An arginine at the end of a strand, just before a loop of two asparagines, marked this site on the PH domain of rat Pleckstrin homology domain-containing family M member 1.

Target: DAIKESLLYLYADRTWIPYIFSLSLESLKCFRVRNNEKMLSDSHGVETIRDILPDTSLGGPAFFKIITAKAVLKLQAKNTEEAAHWRDLVRKVLA

Starting minibinder, 84 residues: MSRRNRGLSPAQLIARARRLARKIRALNREGSPRARARAARYNRQLQEVQNDLDAAGASQLTGPEVAEVIYEGYLRQQRRRRRQ

The predicted pose of the binder on its target:
């Protein structure tokens, strides 16, 4: 079951693309929503996640990045509280 | 492609998606049963526009308000499923 699931914007191709991100003890999954259903777009095993950090380089406190073995995911939350909650929960899963 | 969207450019579809999202949010703020029924009809239209934008490779360009409305609709549906 997901520990946290919410809308985040992923920076890709010079634009912010909305996805549902879903964190569990095993993985961070990325979904699109179409016709009221989640459609898996990507998945990152928790063992591949190296760190999560604030990222003010992109314009403010609602931005953060998740560093994985294969990529740096540049993310934007709805607001600063949501970004902080994501950082808190990911750090707990990594601990 | 839906009949309602026939002949619209990707830019026109993006604009339509944004207008639908604003209508849905306004109706959801009102919250009456009649407003919720109208919001559901607009949500079906938004899904059709999104499907057409997917086919054109442009669904990502509708912006955050559209995404939030789609996500909120998904969550609303999940809460209904859990109660049943």
């Amino acid at each position: 079951d997901a520990i946290k699931e919410s809308l985040l914007y992923l920076y890709a191709d010079r634009t912010w693309i909305p996805y549902i991100f879903s964190l569990s003890l095993e993985s961070l999954k990325c979904f699109r929503v179409r016709n009221n259903e989640k459609m898996l777009s990507d998945s990152h095993g928790v063992e591949t996640i190296r760190d999560i950090l604030p990222d003010t380089s992109l314009g403010g406190p609602a931005f953060f990045k998740i560093i994985t073995a294969k990529a740096v995911l540049k993310l934007q939350a709805k607001n600063t509280e949501e970004a902080a909650h994501w950082r808190d929960l990911v750090r707990k899963v990594l601990a | 492609m839906s009949r309602r969207n026939r002949g619209l450019s990707p830019a026109q579809l993006i604009a339509r998606a944004r207008r639908l999202a604003r209508k849905i949010r306004a109706l959801n703020r009102e919250g009456s049963p009649r407003a919720r029924a109208r919001a559901a009809r607009y949500n079906r239209q938004l899904q059709e526009v999104q499907n057409d934008l997917d086919a054109a490779g442009a669904s990502q360009l509708t912006g955050p308000e559209v995404a939030e409305v789609i996500y909120e609709g998904y969550l609303r549906q999940q809460r209904r499923r859990r109660r049943q």

All structures and binding effects here were computed, not measured. Initially, binder helix 2 met that arginine, target R34, while helix 4 lay across target L7, P18, I20 and V33.

## Design 1: positions 54 and 64

For D54->W + P64->Y, binding probably deteriorated sharply. Binder D54 had formed a salt bridge with target R34, while P64 rested on target Y9 and hydrogen-bonded to it through the backbone. With two bulky aromatics there, no reliable pose emerged, and neither could be blamed alone.

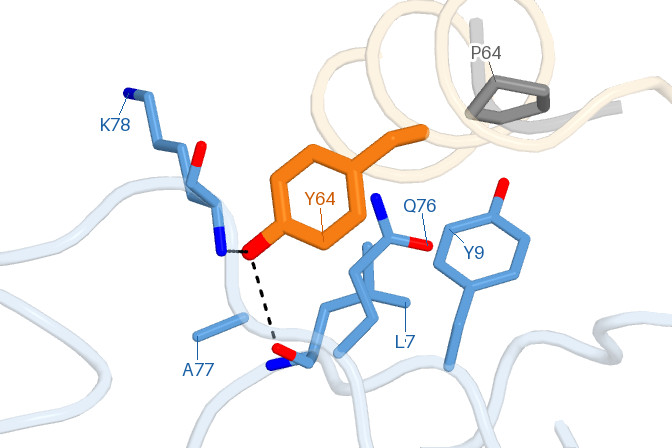
P64->Y near target L7 and Y9, with the old side chain gray, the new one orange and target residues blue. Only one of the repeated predictions is pictured each time, with dashes for its possible hydrogen bonds; the text counts only contacts that most of the models share.

## Design 2: positions 74 and 77

Y74->N + Q77->L was flagged as probably much looser than the running best. Binder Y74 had lain against target I20, V33 and K38, and Q77 had hydrogen-bonded to target N36. Asparagine covers less surface and leucine's side chain cannot hydrogen-bond, either of which might explain the uncertain docking.

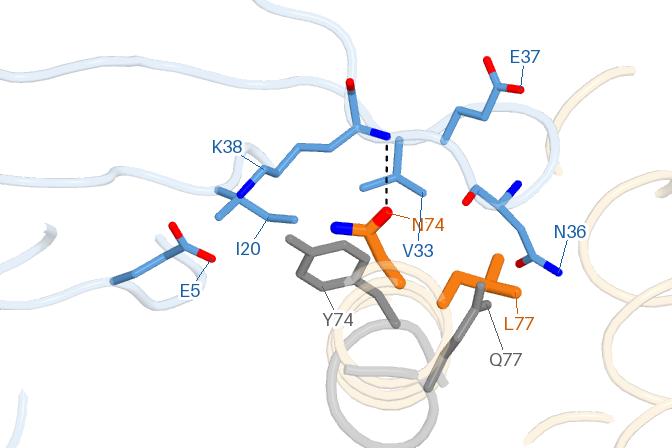
Y74->N + Q77->L with target I20, V33, N36 and K38.

## Design 3: positions 64, 71 and 73

With P64->Q + Y71->R + G73->M, predicted affinity fell steeply. Binder Y71 had covered target S6, L7 and I20 and hydrogen-bonded to the E5 backbone. A charge may have suited that largely greasy patch poorly, but the variant gave no trustworthy pose to check.

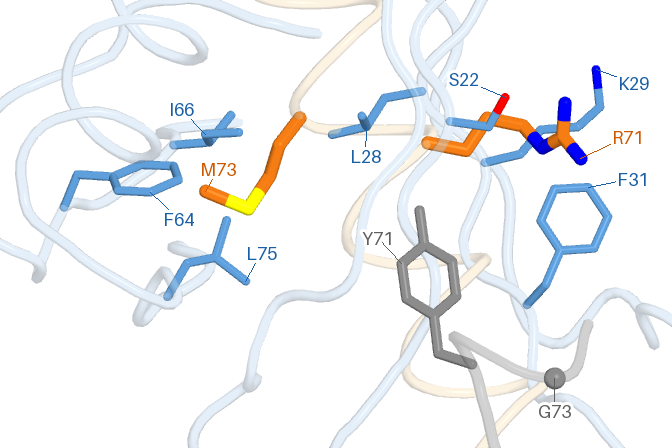
Y71->R + G73->M, laid onto the earlier pose, with target S22, L28, K29 and F31.

## Design 4: positions 68 and 74

Binding probably worsened greatly with E68->K + Y74->R. Binder E68 had only grazed the target, so I suspected the loss of the Y74 ring and the new positive charge near target K38. The new contacts could not be assigned.

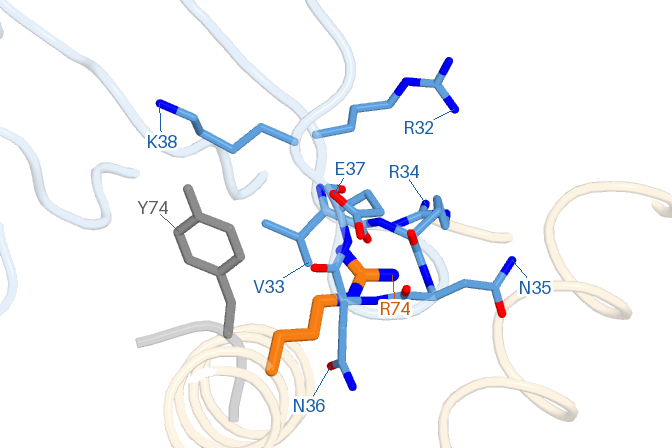
Y74->R, overlaid on the earlier pose, with target R32 through K38.

## Design 5: positions 68, 73 and 74

E68->L + G73->S + Y74->D came out as probably far looser, with no convincing placement. Binder E68 and G73 had been marginal contacts, so the likelier cost was a short carboxylate where a ring had covered target I20 and V33.

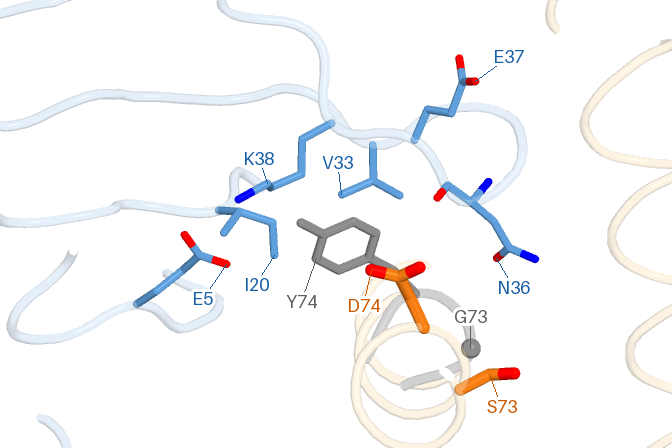
G73->S + Y74->D with target I20, V33 and N36.

## Design 6: positions 70 and 74

For I70->W + Y74->D, computed affinity dropped far below the running best. Binder I70 and Y74 had both leaned on target V33. Tryptophan may have crowded that spot while aspartate withdrew hydrophobic cover, though the pose was too doubtful to tell.

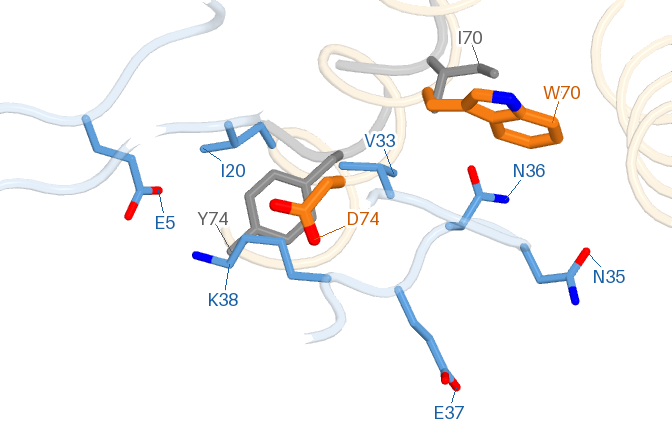
I70->W + Y74->D around target I20 and V33.

## Design 7: positions 68, 71 and 74

With E68->V + Y71->F + Y74->I, binding probably deteriorated badly. Both binder tyrosines lost their hydroxyls, and position 74 its ring. No dependable complex resulted, suggesting that hydrophobicity alone did not satisfy the surface around target I20.

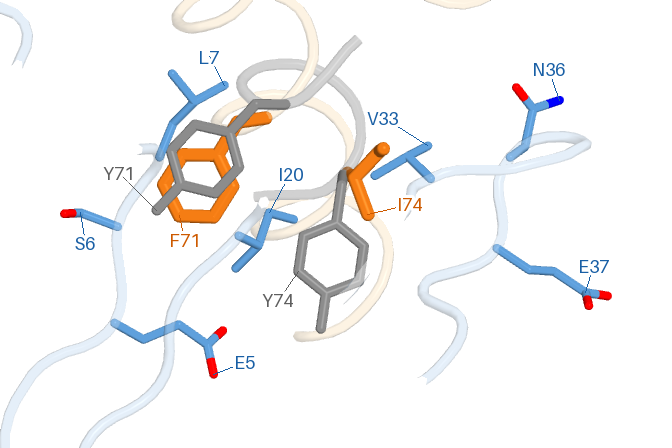
Y71->F + Y74->I with target E5, L7, I20 and V33.

## Design 8: positions 51, 68 and 81

N51->K + E68->P + R81->I registered as probably looser. The binder lost the N51 hydrogen bond to target N35 and the R81 salt bridge to target E37. P68 settled against target L7, but hydrogen bonds to target Y9 and N36 also went, perhaps because proline strained helix 4.

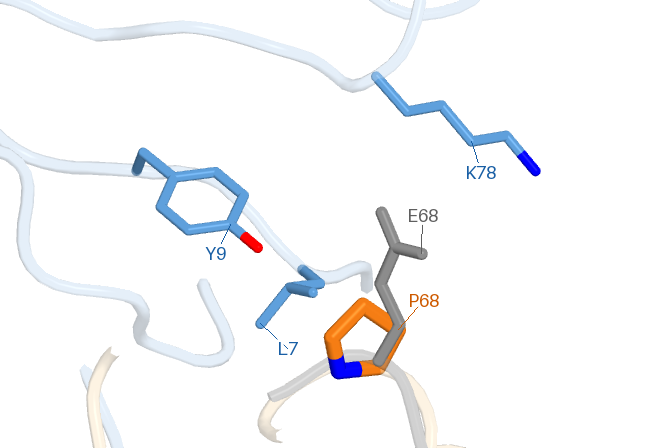
E68->P beside target L7, Y9 and K78.

## Design 9: position 60

For Q60->R, predicted affinity rose, and this design replaced the start as the running best. Both side chains, on helix 3, lay against target I17, so that contact did not explain the gain.

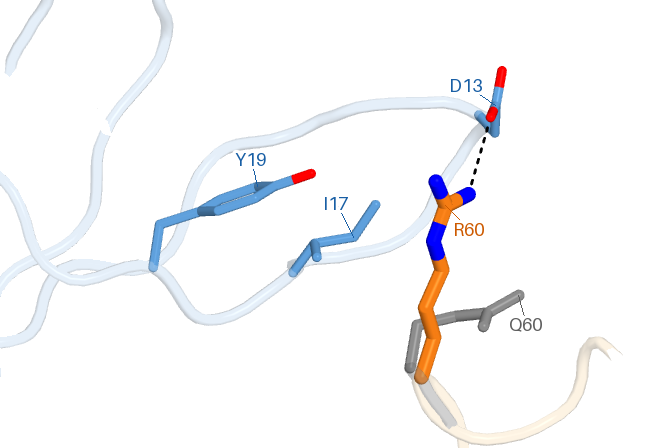
Q60->R with target D13, I17 and Y19.

## Design 10: positions 54 and 77

Binding probably weakened greatly with D54->Q + Q77->H, and no clear pose remained. Glutamine removed the charge paired with target R34, while histidine replaced an amide lying against target N36. Either could have contributed.

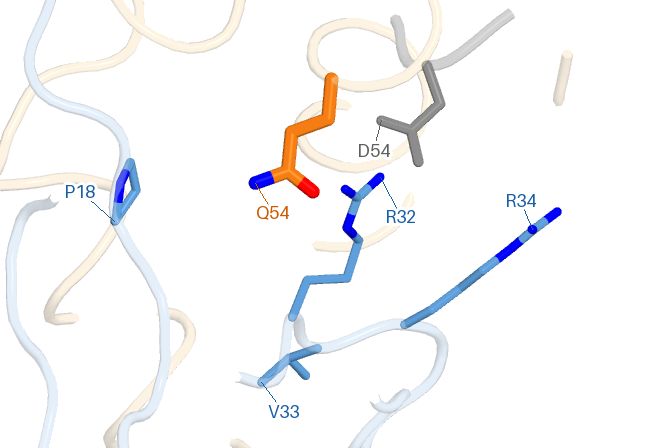
D54->Q with target R32, V33 and R34.

## Design 11: position 54

D54->N was flagged as probably much looser. Asparagine, nearly the same shape but neutral, lost the salt bridge and only brushed target R34. Binder R60 also came near the like charge of target R32, and binder Q47 lost a hydrogen bond to target N35. This single substitution argued that position 54 needed its negative charge.

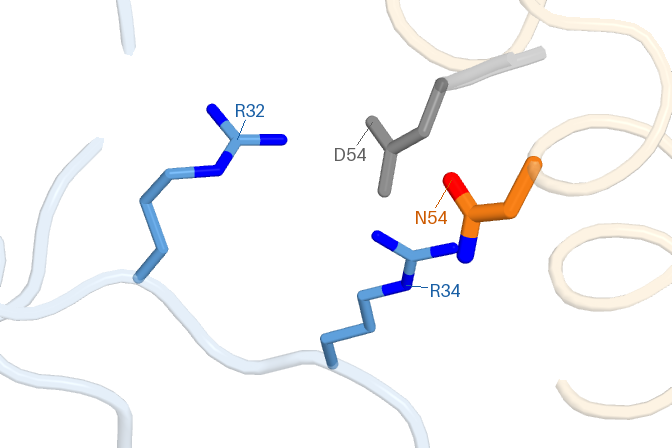
D54->N beside target R32 and R34.

## Design 12: positions 50 and 81

With Q50->R + R81->G, modelled affinity fell sharply. Binder R50 turned a glancing contact into a hydrogen bond to the target V33 backbone, but G81 gave up the salt bridge to target E37. The pose shifted, and binder Y71 left target S6 for P18 and R32, possibly because helix 4 had lost an anchor.

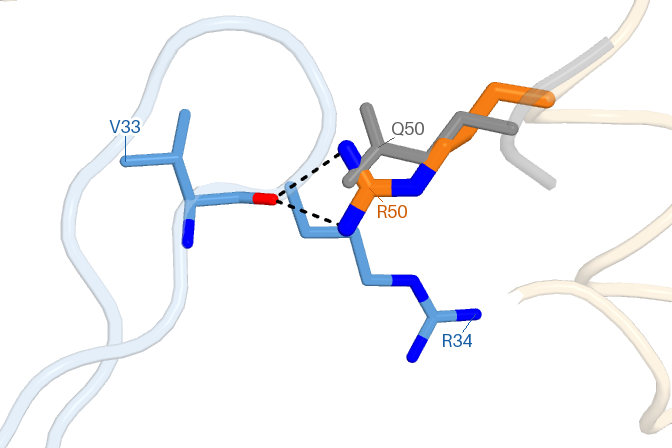
Q50->R with target V33 and R34.

## Design 13: positions 47 and 58

For Q47->N + A58->L, binding probably improved, and both were carried forward. Binder Q47 had hydrogen-bonded to the target N35 backbone; the shorter N47 stayed against N35 but bonded to target N36. Binder N43 and Y74 gained hydrogen bonds to target N36 and E5, respectively. L58, like the alanine, made no lasting contact, though an indirect contribution remained possible.

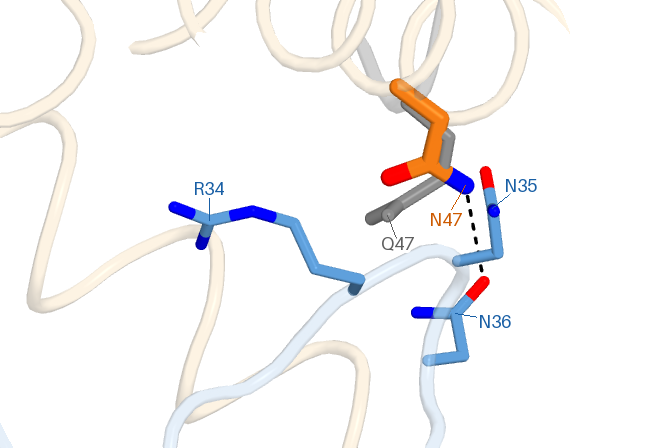
Q47->N with target R34, N35 and N36.

## Design 14: position 43

N43->T came out as probably looser than the running best. Threonine scarcely reached target N36, and the hydrogen bonds to it from binder positions 43 and 47 both vanished. The two amides seemed to hold the loop together.

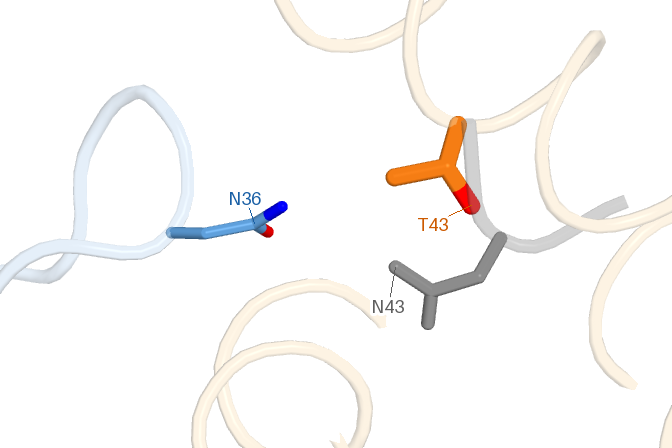
N43->T beside target N36.

## Design 15: positions 47, 54 and 70

Predicted affinity dropped steeply for N47->M + D54->E + I70->F. Methionine lost the hydrogen bond to target N36. Binder D54 had by now bridged target R32 and R34, whereas E54 held only R34; F70 stayed on target V33. The pose moved and binder N43 and N51 lost their loop hydrogen bonds, plausibly a large part of the cost.

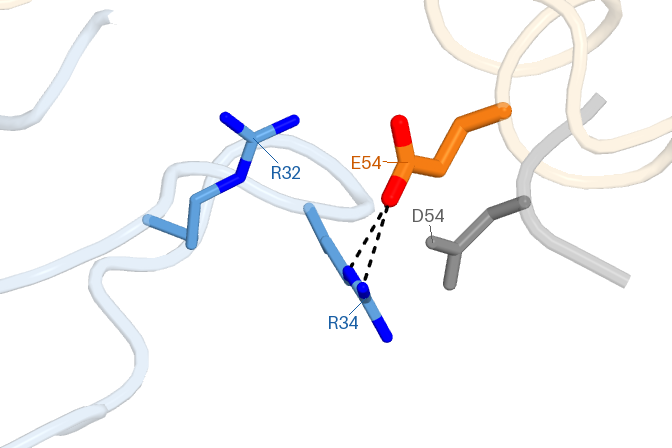
D54->E with target R32 and R34.

## Design 16: positions 47, 60 and 71

With N47->T + R60->W + Y71->M, binding probably deteriorated. Binder T47 lost the bond to target N36, and W60 let go of target T15 and I17. In a shifted pose, M71 spread over target L7, P18, Y19, I20 and V33, apparently too little to repay the losses, which included polar links to target R32 and E5.

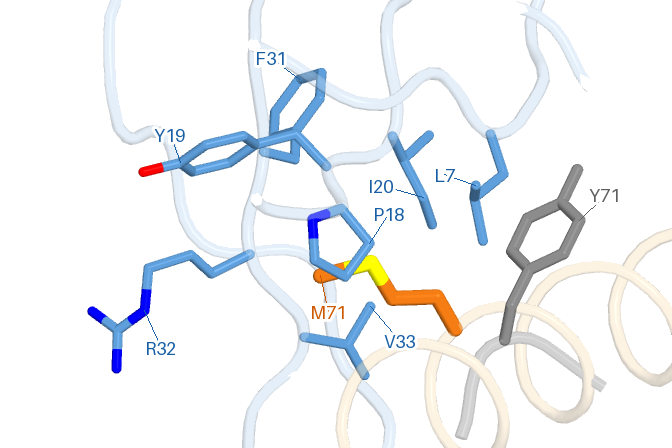
Y71->M among target L7, P18, Y19, I20 and V33.

## Design 17: positions 54, 61 and 79

D54->E + L61->F + R79->A was flagged as probably tighter and became the running best. Here, with binder N47 and I70 intact, glutamate kept the salt bridges to both target R32 and R34. Positions 61 and 79 had no stable target contact before or after, so the gain went unexplained.

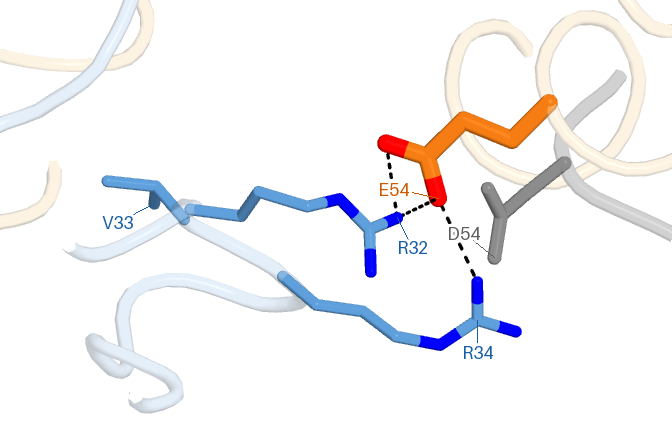
D54->E with target R32, V33 and R34.

## Design 18: positions 47 and 54

For N47->T + E54->D, expected affinity fell heavily. Binder T47 stayed on target N35 without bonding to N36, D54 hardly reached target R32 and R34, and binder Y74 lost its bond to target E5. Aspartate had served earlier, so the fault may have lain with threonine or the altered context.

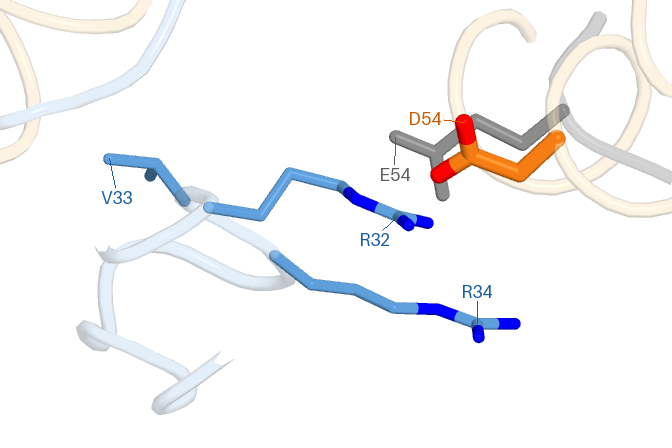
E54->D with target R32, V33 and R34.

## What the predictions favored

Design 17 was the overall best, predicted to bind far better than the start through Q47->N + D54->E + A58->L + Q60->R + L61->F + R79->A.

Final sequence: MSRRNRGLSPAQLIARARRLARKIRALNREGSPRARARAARYNRQLNEVQNDLEAAGLSRFTGPEVAEVIYEGYLRQQARRRRQ

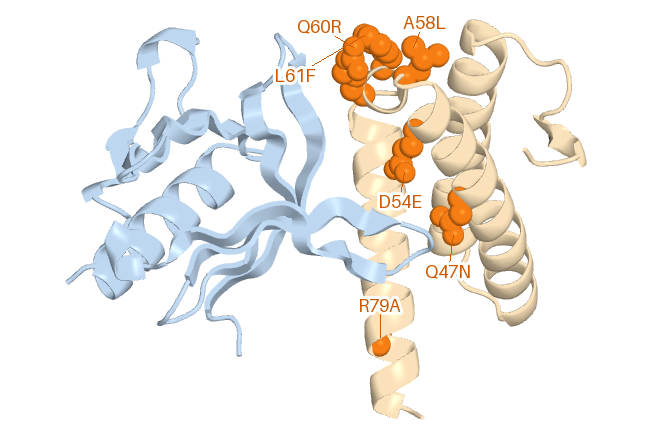
The final complex, with the target pale blue, the binder pale orange and side chains differing from the start as orange spheres.

On binder helix 2, the predictions favored an acid at 54 facing target R32 and R34, and asparagines at 43, 47 and 51 to hydrogen-bond with target N35 and N36. On helix 3, they preferred arginine to glutamine at 60. On helix 4, they favored keeping A67, I70, Y71 and Y74 over the target's hydrophobic strand surface, Q77 against target N36, and R81 paired with target E37.

The clearest things to avoid were neutralizing binder position 54 and losing the amide at 43. Replacing either tyrosine, N47 or R81 also always accompanied weaker predicted binding, though each was tested only alongside other substitutions.